A single tyrosine stands among the leucines and isoleucines of a largely helical binding site on FliT, a flagellar protein from a Rhodocyclaceae bacterium. The binder is a 119-residue nanobody, numbered sequentially along its chain. Every structure and binding effect here is a computational prediction, with no experimental measurement behind it.

Target: MSAPAAVTQHYTQLAEQLEALAEASAQGDLERMQTLQSAHEATLQRIQRTPTATPSPQLATLIRRALDAIGAAAPHIERLQRDAQEEMAGARNQRKVSQSYR

Starting nanobody: QVKLQESGGGLVQPGGSLRLSCASSVPISTFLLAGWYRQAPGKQRELVAGISIDGVTYYADSVKGRFTISRDDAKNTVFLQMNSLTTEDTAVYYCNAYYFTRSGASTYWGQGTQVTVSS

Backbone model:
């Protein structure tokens, strides 16, 4: 596989994995999010090891897909991270009574 | 913890320019993707521009030719140069980075900077 085709394949994998992450995060499926994390790691390492990408309309579209997926996932990931941090802070600090309806 | 801070927003007249900065507390050489998003009142957050670690860029059609995303690894900053602004560009602008760690991939968002285009 040529270097330009390999770069395109790696970014395609990244976009697909981030789209799956957005779905899992919206559902709160933490187990699936963890499974996707290993696949992300391998794809990112392949991108880092592949030499300079040549600009193309195909790569620009794939960057858009990946960033759209990140944007879609982000509110859910931020909420999950905030909830975990508040649980740790709530154990040590005073909190509003907002936890009464959990 | 990674911290992103947007700056450079403000009030500008139509046709004007602004340069937004997204400063990072860690080296941006670890950021595989970075993007600028915007959210106008009552609307969904939308992707405006993106850049990969390899310098591959994307621009939304509504800003293509007017906005330029860039990164400066020495300054740990991602920039968005915005030219020929219109009232349709009024929004809170957020930067985001997607980065690789040994424990997996993570995202970070800044708190946003307001851009207001009005006469």
């Amino acid at each position: 596989m040529s270097a330009p085709a390999a770069v395109t394949q790696h970014y395609t994998q990244l976009a697909e994995q981030l789209e799956a992450l957005a779905e899992a995060s919206a559902q709160g499926d933490l187990e699936r999010m963890q499974t996707l994390q290993s696949a992300h790691e391998a794809t990112l390492q392949r991108i880092q090891r592949t030499p300079t990408a040549t600009p193309s309309p195909q790569l620009a579209t794939l960057i858009r897909r990946a960033l759209d997926a990140i944007g879609a996932a982000a509110p859910h990931i931020e909420r999950l991270q905030r909830d975990a941090q508040e649980e740790m802070a709530g154990a040590r600090n005073q909190r509003k009574v907002s936890q009464s309806y959990r | 913890q990674v911290k992103l801070q947007e700056s450079g927003g403000g009030l500008v007249q139509p046709g004007g320019s602004l340069r937004l900065s997204c400063a990072s507390s860690v080296p941006i050489s670890t950021f595989l993707l970075a993007g600028w998003y915007r959210q106008a009142p009552g609307k969904q957050r939308e992707l405006v521009a993106g850049i990969s670690i390899d310098g591959v860029t994307y621009y939304a059609d509504s800003v293509k030719g007017r906005f330029t995303i860039s990164r400066d690894d020495a300054k740990n900053t991602v920039f968005l140069q915005m030219n020929s602004l219109t009232t349709e560009d009024t929004a809170v602008y957020y930067c985001n980075a997607y980065y690789f760690t040994r424990s997996g991939a993570s995202t970070y968002w800044g708190q946003g900077t307001q851009v207001t285009v009005s006469s």

That tyrosine, Y11, hydrogen-bonds to S52 in the nanobody's CDR2, while neighbouring V56 and Y58 cover target L59, I63 and R64. CDR1 rests on target L44 and L67, and CDR3 reaches from H40 and Q45 across to I70. The framework also contributes, with Y37 and L47 against target L67 and W109 against G71 and A74.

The first mutant, A105S in CDR3, scores level with the starting design. Alanine packs against target H40, whereas serine only grazes H40 and Q37, its hydroxyl finding no steady partner. The start remains the running best.

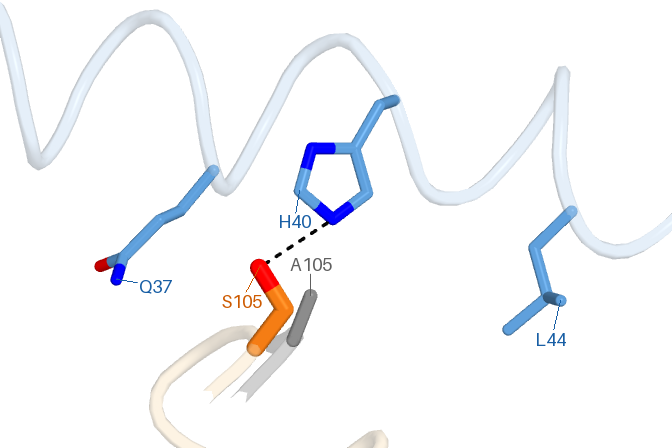
A105S near target Q37, H40 and L44, with the old side chain gray, the new one orange and the target blue. Throughout, dashed lines are the polar contacts of just the one model drawn; only those that persist from model to model count as bonds in the text.

Combining L32I, D54N and A105S is predicted to boost binding, and this mutant becomes the running best. In CDR1, I32 keeps target L44 and adds Q48, while S105 now hydrogen-bonds to Q37. In CDR2, D54 hardly meets the target, but N54 hydrogen-bonds to Y11 and the backbones of I47, T50 and A53. An amide can donate to backbone carbonyls where a carboxylate cannot, making N54 a plausible contributor, though it is not tested alone.

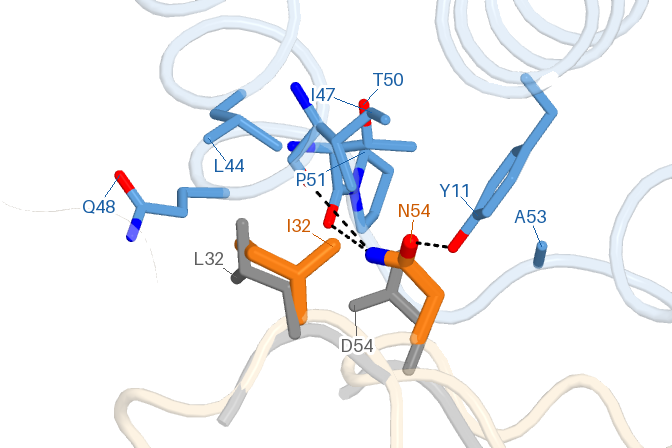
D54N and L32I with target Y11, L44, I47, Q48, T50 and A53.

R102P leaves predicted binding essentially unchanged and is not kept. Neither arginine nor proline at this CDR3 position holds a steady contact with FliT.

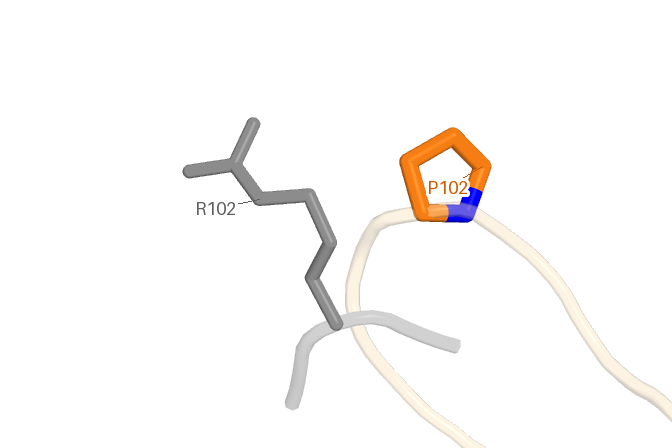
R102P, with the old binder laid onto the new pose and no target residue close enough to draw.

I32F scores below the running best. Phenylalanine meets the same target residues as isoleucine, L44 and Q48, and binder L33 even picks up I70. The contacts do not explain the loss, though the ring may simply fit less comfortably.

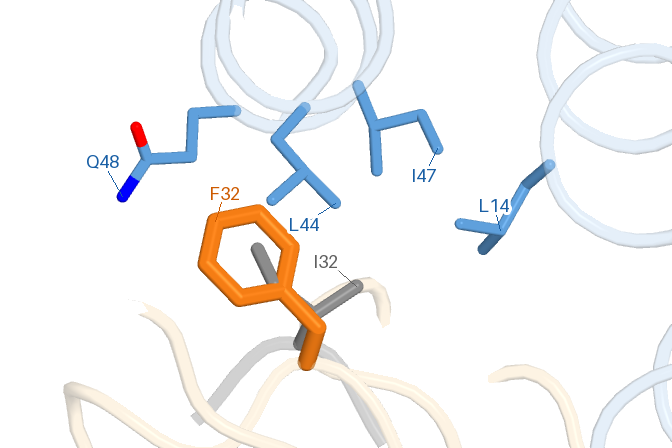
I32F among target L14, L44, I47 and Q48.

A mutant carrying N54Y, S105L and T107I is predicted to bind much more weakly. Y54 retains contact with target I47 but loses asparagine's bonds to Y11, T50 and A53. In CDR3, L105 trades the Q37 hydrogen bond for packing on L21, Q37 and H40, and I107 extends from I70 to I77. The added hydrophobic contact apparently cannot replace the polar bonds, although the blame cannot be divided.

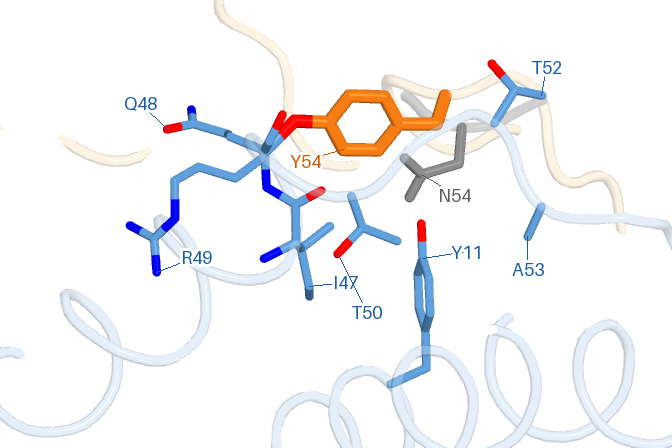
N54Y beside target Y11, I47, T50 and A53.

G50V in CDR2 is predicted to diminish binding. Glycine just brushes target I63 and L67, and valine packs properly on L67. However, binder Y37 loses its hydrogen bond to the L67 backbone and W109 leaves G71 and A74, despite a new bond from Y58 to R64. The extra bulk probably props the framework away from the helix.

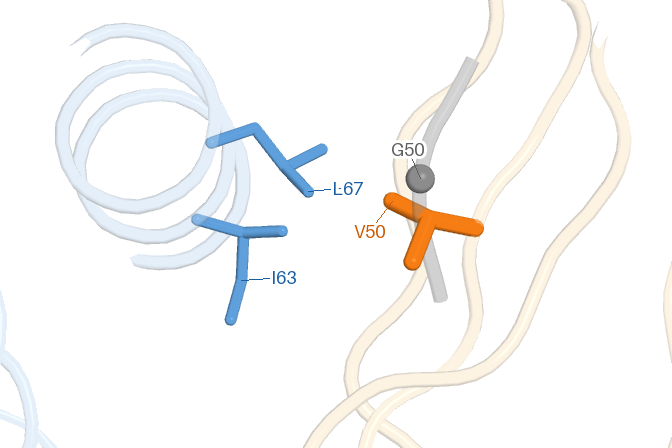
G50V facing target I63 and L67.

With S106G, the nanobody is predicted to bind more tightly, and the mutation is carried forward. Neither residue at this CDR3 position contacts the target steadily, and binder Y98 actually loses its packing and hydrogen bond with H40. Glycine may ease the loop's conformation, but the contacts offer no explanation.

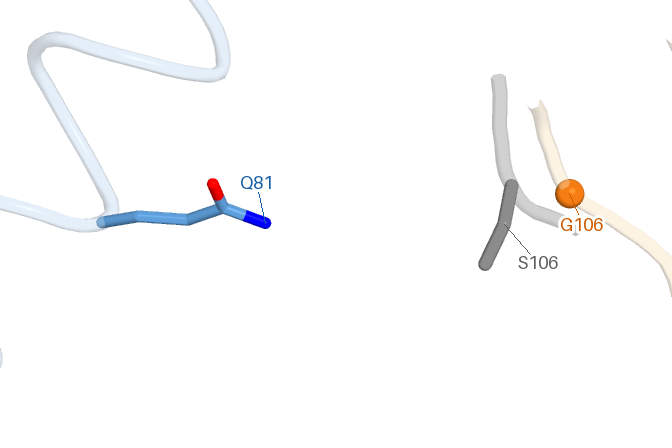
S106G with target Q81 nearby.

S52K scores far below the running best. Serine packs against target Y11 and hydrogen-bonds to it, whereas the lysine mutant yields no reliable pose. A long, charged side chain is presumably hard to accommodate so close to that ring.

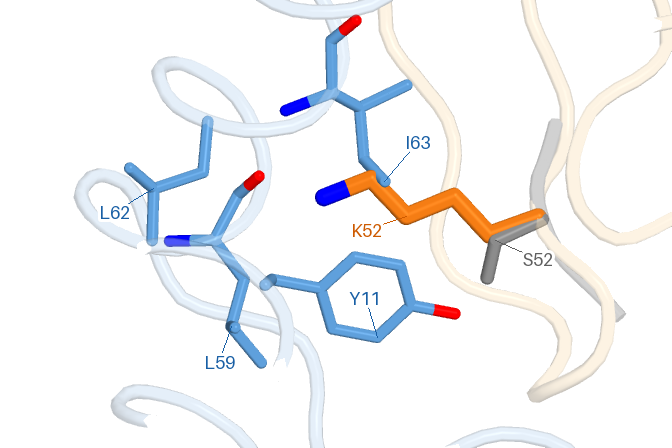
S52K laid onto the earlier design's pose, near target Y11, L59, L62 and I63.

F100L in CDR3 makes no appreciable difference to predicted binding and is set aside. Phenylalanine spans target E41, L44, Q45 and Q48, and its backbone hydrogen-bonds to Q48. Leucine keeps only L44 and Q45, but bonds gained elsewhere, from Y98 to H40 and S105 to Q37, may compensate.

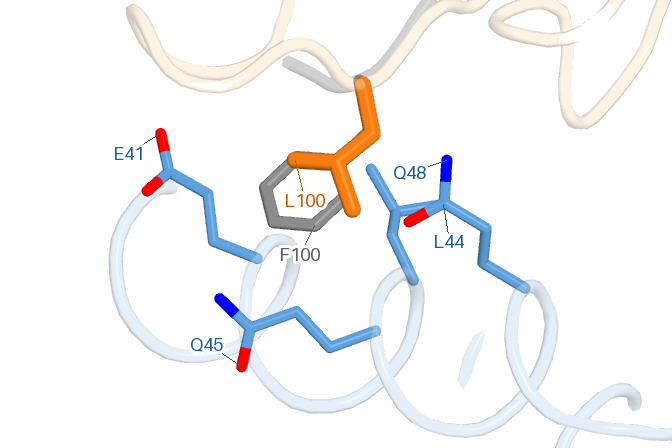
F100L against target E41, L44, Q45 and Q48.

Y58V in CDR2 scores about the same as the running best, which stays in place. Valine holds target I63 and exchanges R64 for A60, while hydrogen bonds are lost around CDR2 and gained in CDR3. The aromatic ring appears dispensable here.

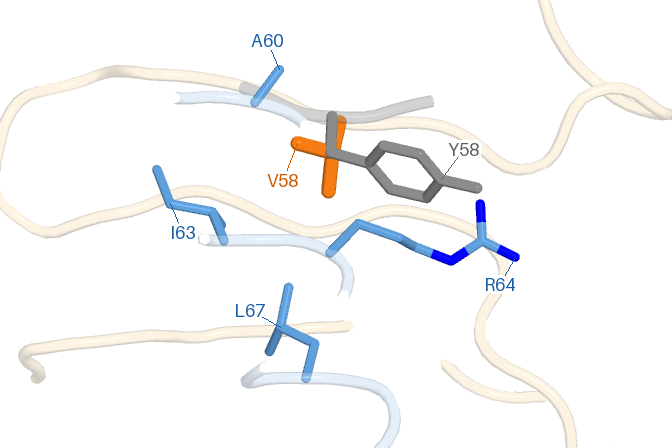
Y58V alongside target A60, I63, R64 and L67.

For F100Y, predicted binding holds steady, so phenylalanine is retained. Tyrosine covers the same target residues and gains a hydrogen bond to Q45, but the backbone bond to Q48 disappears. It looks like an even trade.

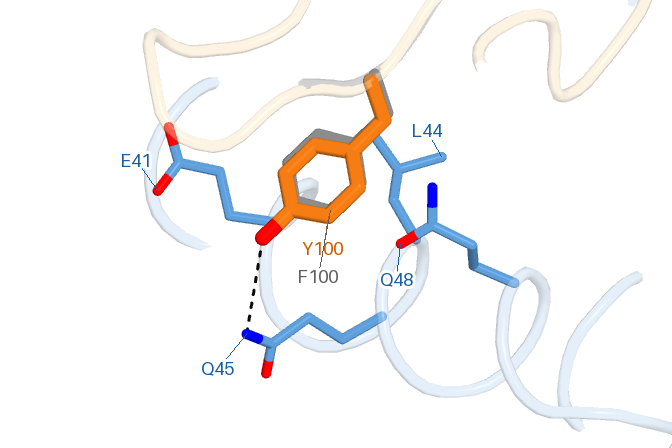
F100Y over target E41, L44, Q45 and Q48.

Together, I32L and F100H are predicted to diminish binding sharply. L32 keeps target L44 and Q48 and adds I47, while H100 holds E41 and L44 but loses Q45 and Q48. Since leucine at 100 is tolerated with similarly reduced coverage, histidine's polarity beside L44 could matter more than its reach. The return to L32 may also contribute.

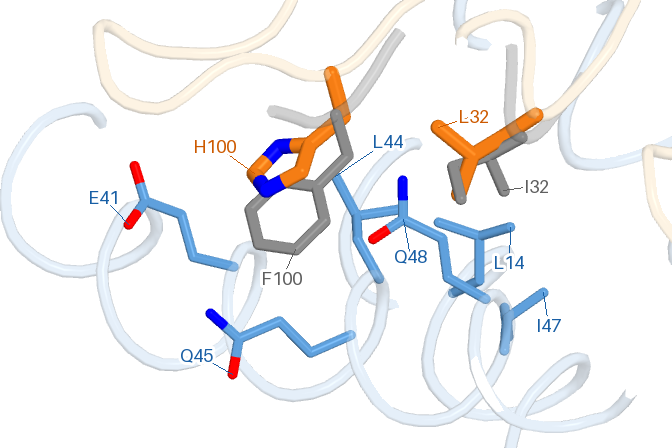
F100H and I32L with target L14, E41, L44, Q45, I47 and Q48.

The combination of I32L, N54D and Y58W scores far below the running best. L32 exchanges target Q48 for L14, and W58 adds A60 to its predecessor's contacts. D54 hydrogen-bonds to Y11 and T52 but loses the backbone bonds to I47, T50 and A53, and binder F100 lets go of Q45 and Q48. This fits a preference for asparagine at 54 without isolating it.

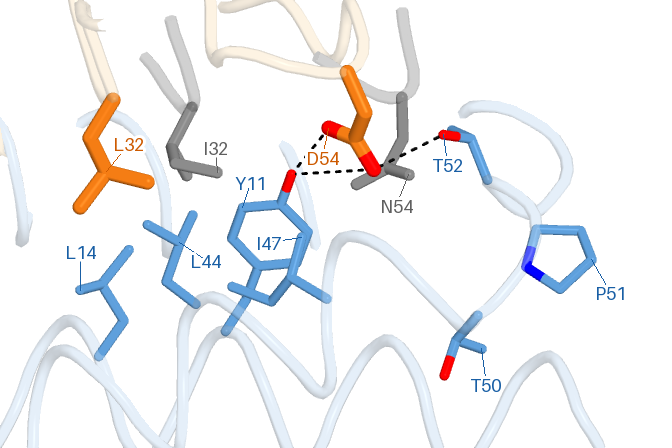
N54D and I32L near target Y11, L14, L44, I47, T50 and T52.

Pairing G50I with N54Y gives a mutant predicted to bind far more weakly. No dependable pose emerges, so its contacts cannot be read. Crowding at target L67 and loss of asparagine's hydrogen bonds are both plausible, given the earlier mutants at these positions.

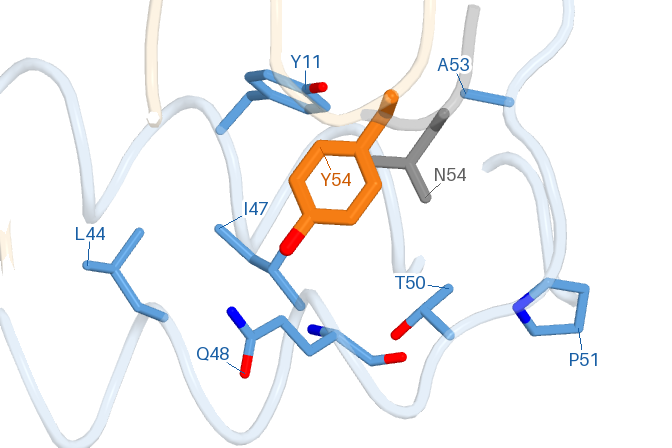
N54Y with target Y11, I47, Q48, T50 and A53.

V56L with T107S scores above the running best and replaces it. Valine touches target L59 and I63, and the longer leucine also reaches Y11 and A53. S107, like threonine, only skims I70. Elsewhere, binder L33 shifts from I63 to L14 and Y98 regains its bond to H40. Fuller hydrophobic packing beside Y11 is the likelier cause, though the mutations are not separated.

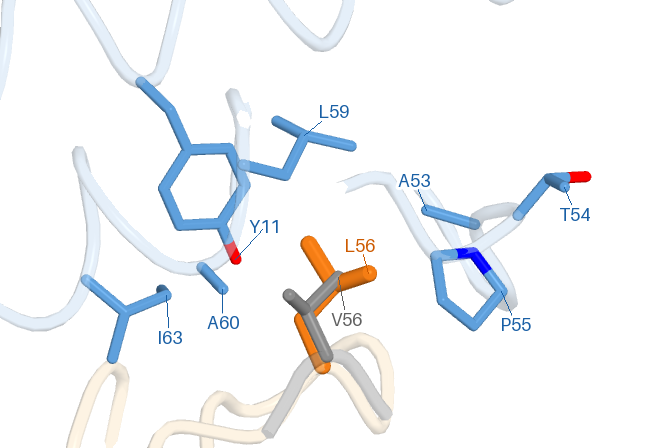
V56L among target Y11, A53, L59 and I63.

L33F in CDR1 is predicted to weaken binding. Leucine sits on target L14 and L67, while phenylalanine also touches Y11, I63, A66 and I70. A wider set of neighbours need not mean a better fit, and the ring may be overfilling the space between the helices.

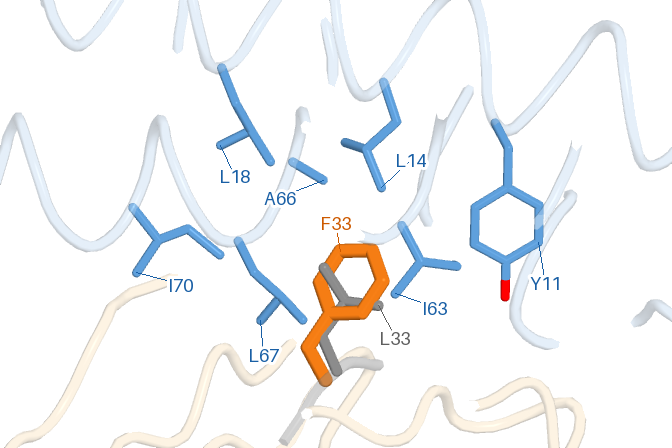
L33F surrounded by target Y11, L14, I63, A66, L67 and I70.

Introducing L33M and G50P is predicted to diminish binding greatly. M33 swaps target L14 for I63, and P50 presses on I63 and L67, which glycine scarcely touches. The pose shifts, with binder I32 leaving Q48 and Y37 losing both its packing and hydrogen bond with L67. That echoes G50V, although methionine may share responsibility.

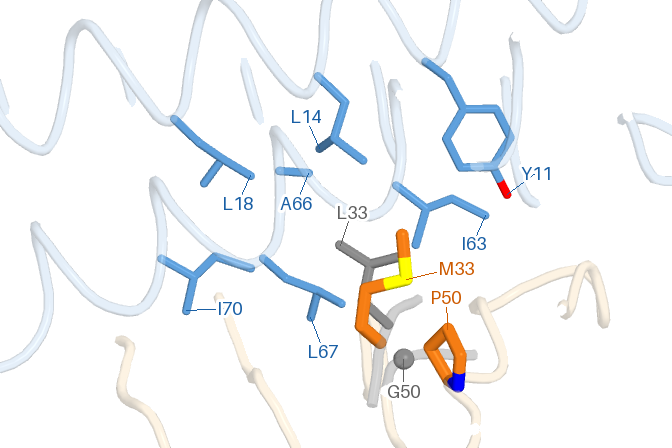
L33M and G50P with target Y11, L14, I63, A66, L67 and I70.

A mutant with G35F, S52V and F100Q scores far below the running best and has no trustworthy pose. It puts a ring where CDR1's glycine lies close to target L67, removes the hydroxyl that bonds to Y11, and sets a polar amide over L44. Any of these could be responsible.

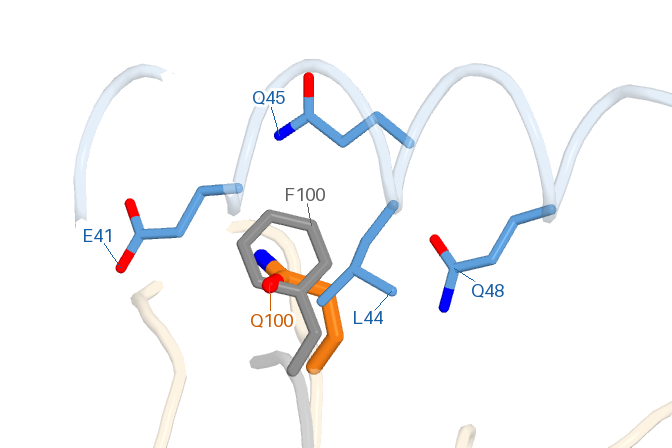
F100Q beside target E41, L44, Q45 and Q48.

The best design overall carries L32I, D54N, V56L, A105S, S106G and T107S. It has a confidently modelled interface and is predicted to bind far more tightly than the start.

Final nanobody: QVKLQESGGGLVQPGGSLRLSCASSVPISTFILAGWYRQAPGKQRELVAGISINGLTYYADSVKGRFTISRDDAKNTVFLQMNSLTTEDTAVYYCNAYYFTRSGSGSYWGQGTQVTVSS

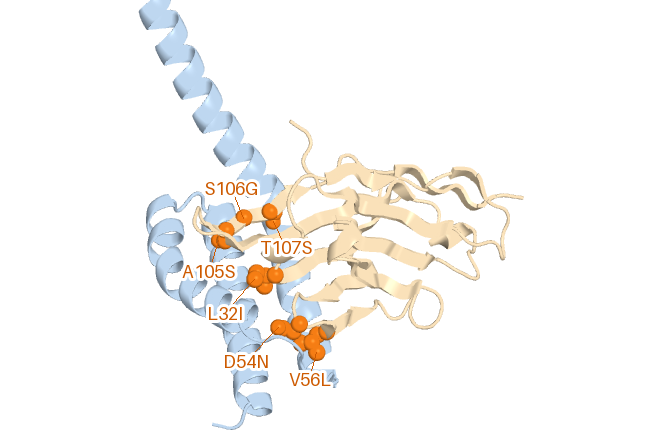
The final complex, with the target pale blue, the binder pale orange and side chains that differ from the start as orange spheres.

Around target Y11, the predictions favor a small hydroxyl at binder position 52, an asparagine at 54 that also bonds to the nearby backbone, and a leucine at 56 reaching L59 and I63. They favor aliphatic I32 and L33 over phenylalanines against target L44, L14 and L67. In CDR3, Y98 packs on target L18, H40, L44 and I70, position 100 accepts phenylalanine, tyrosine or leucine, S105 offers a bond to Q37, and glycine is preferred at 106. Positions 58 and 102 tolerate the replacements tried.

The predictions also favor keeping glycine at binder position 50, apparently so that framework Y37, L47 and W109 can lie close along the target helix from R64 to A74. What they disfavor is bulk at 50, lysine at 52 and, less certainly because these come only in combinations, tyrosine or aspartate at 54 and histidine or glutamine at 100.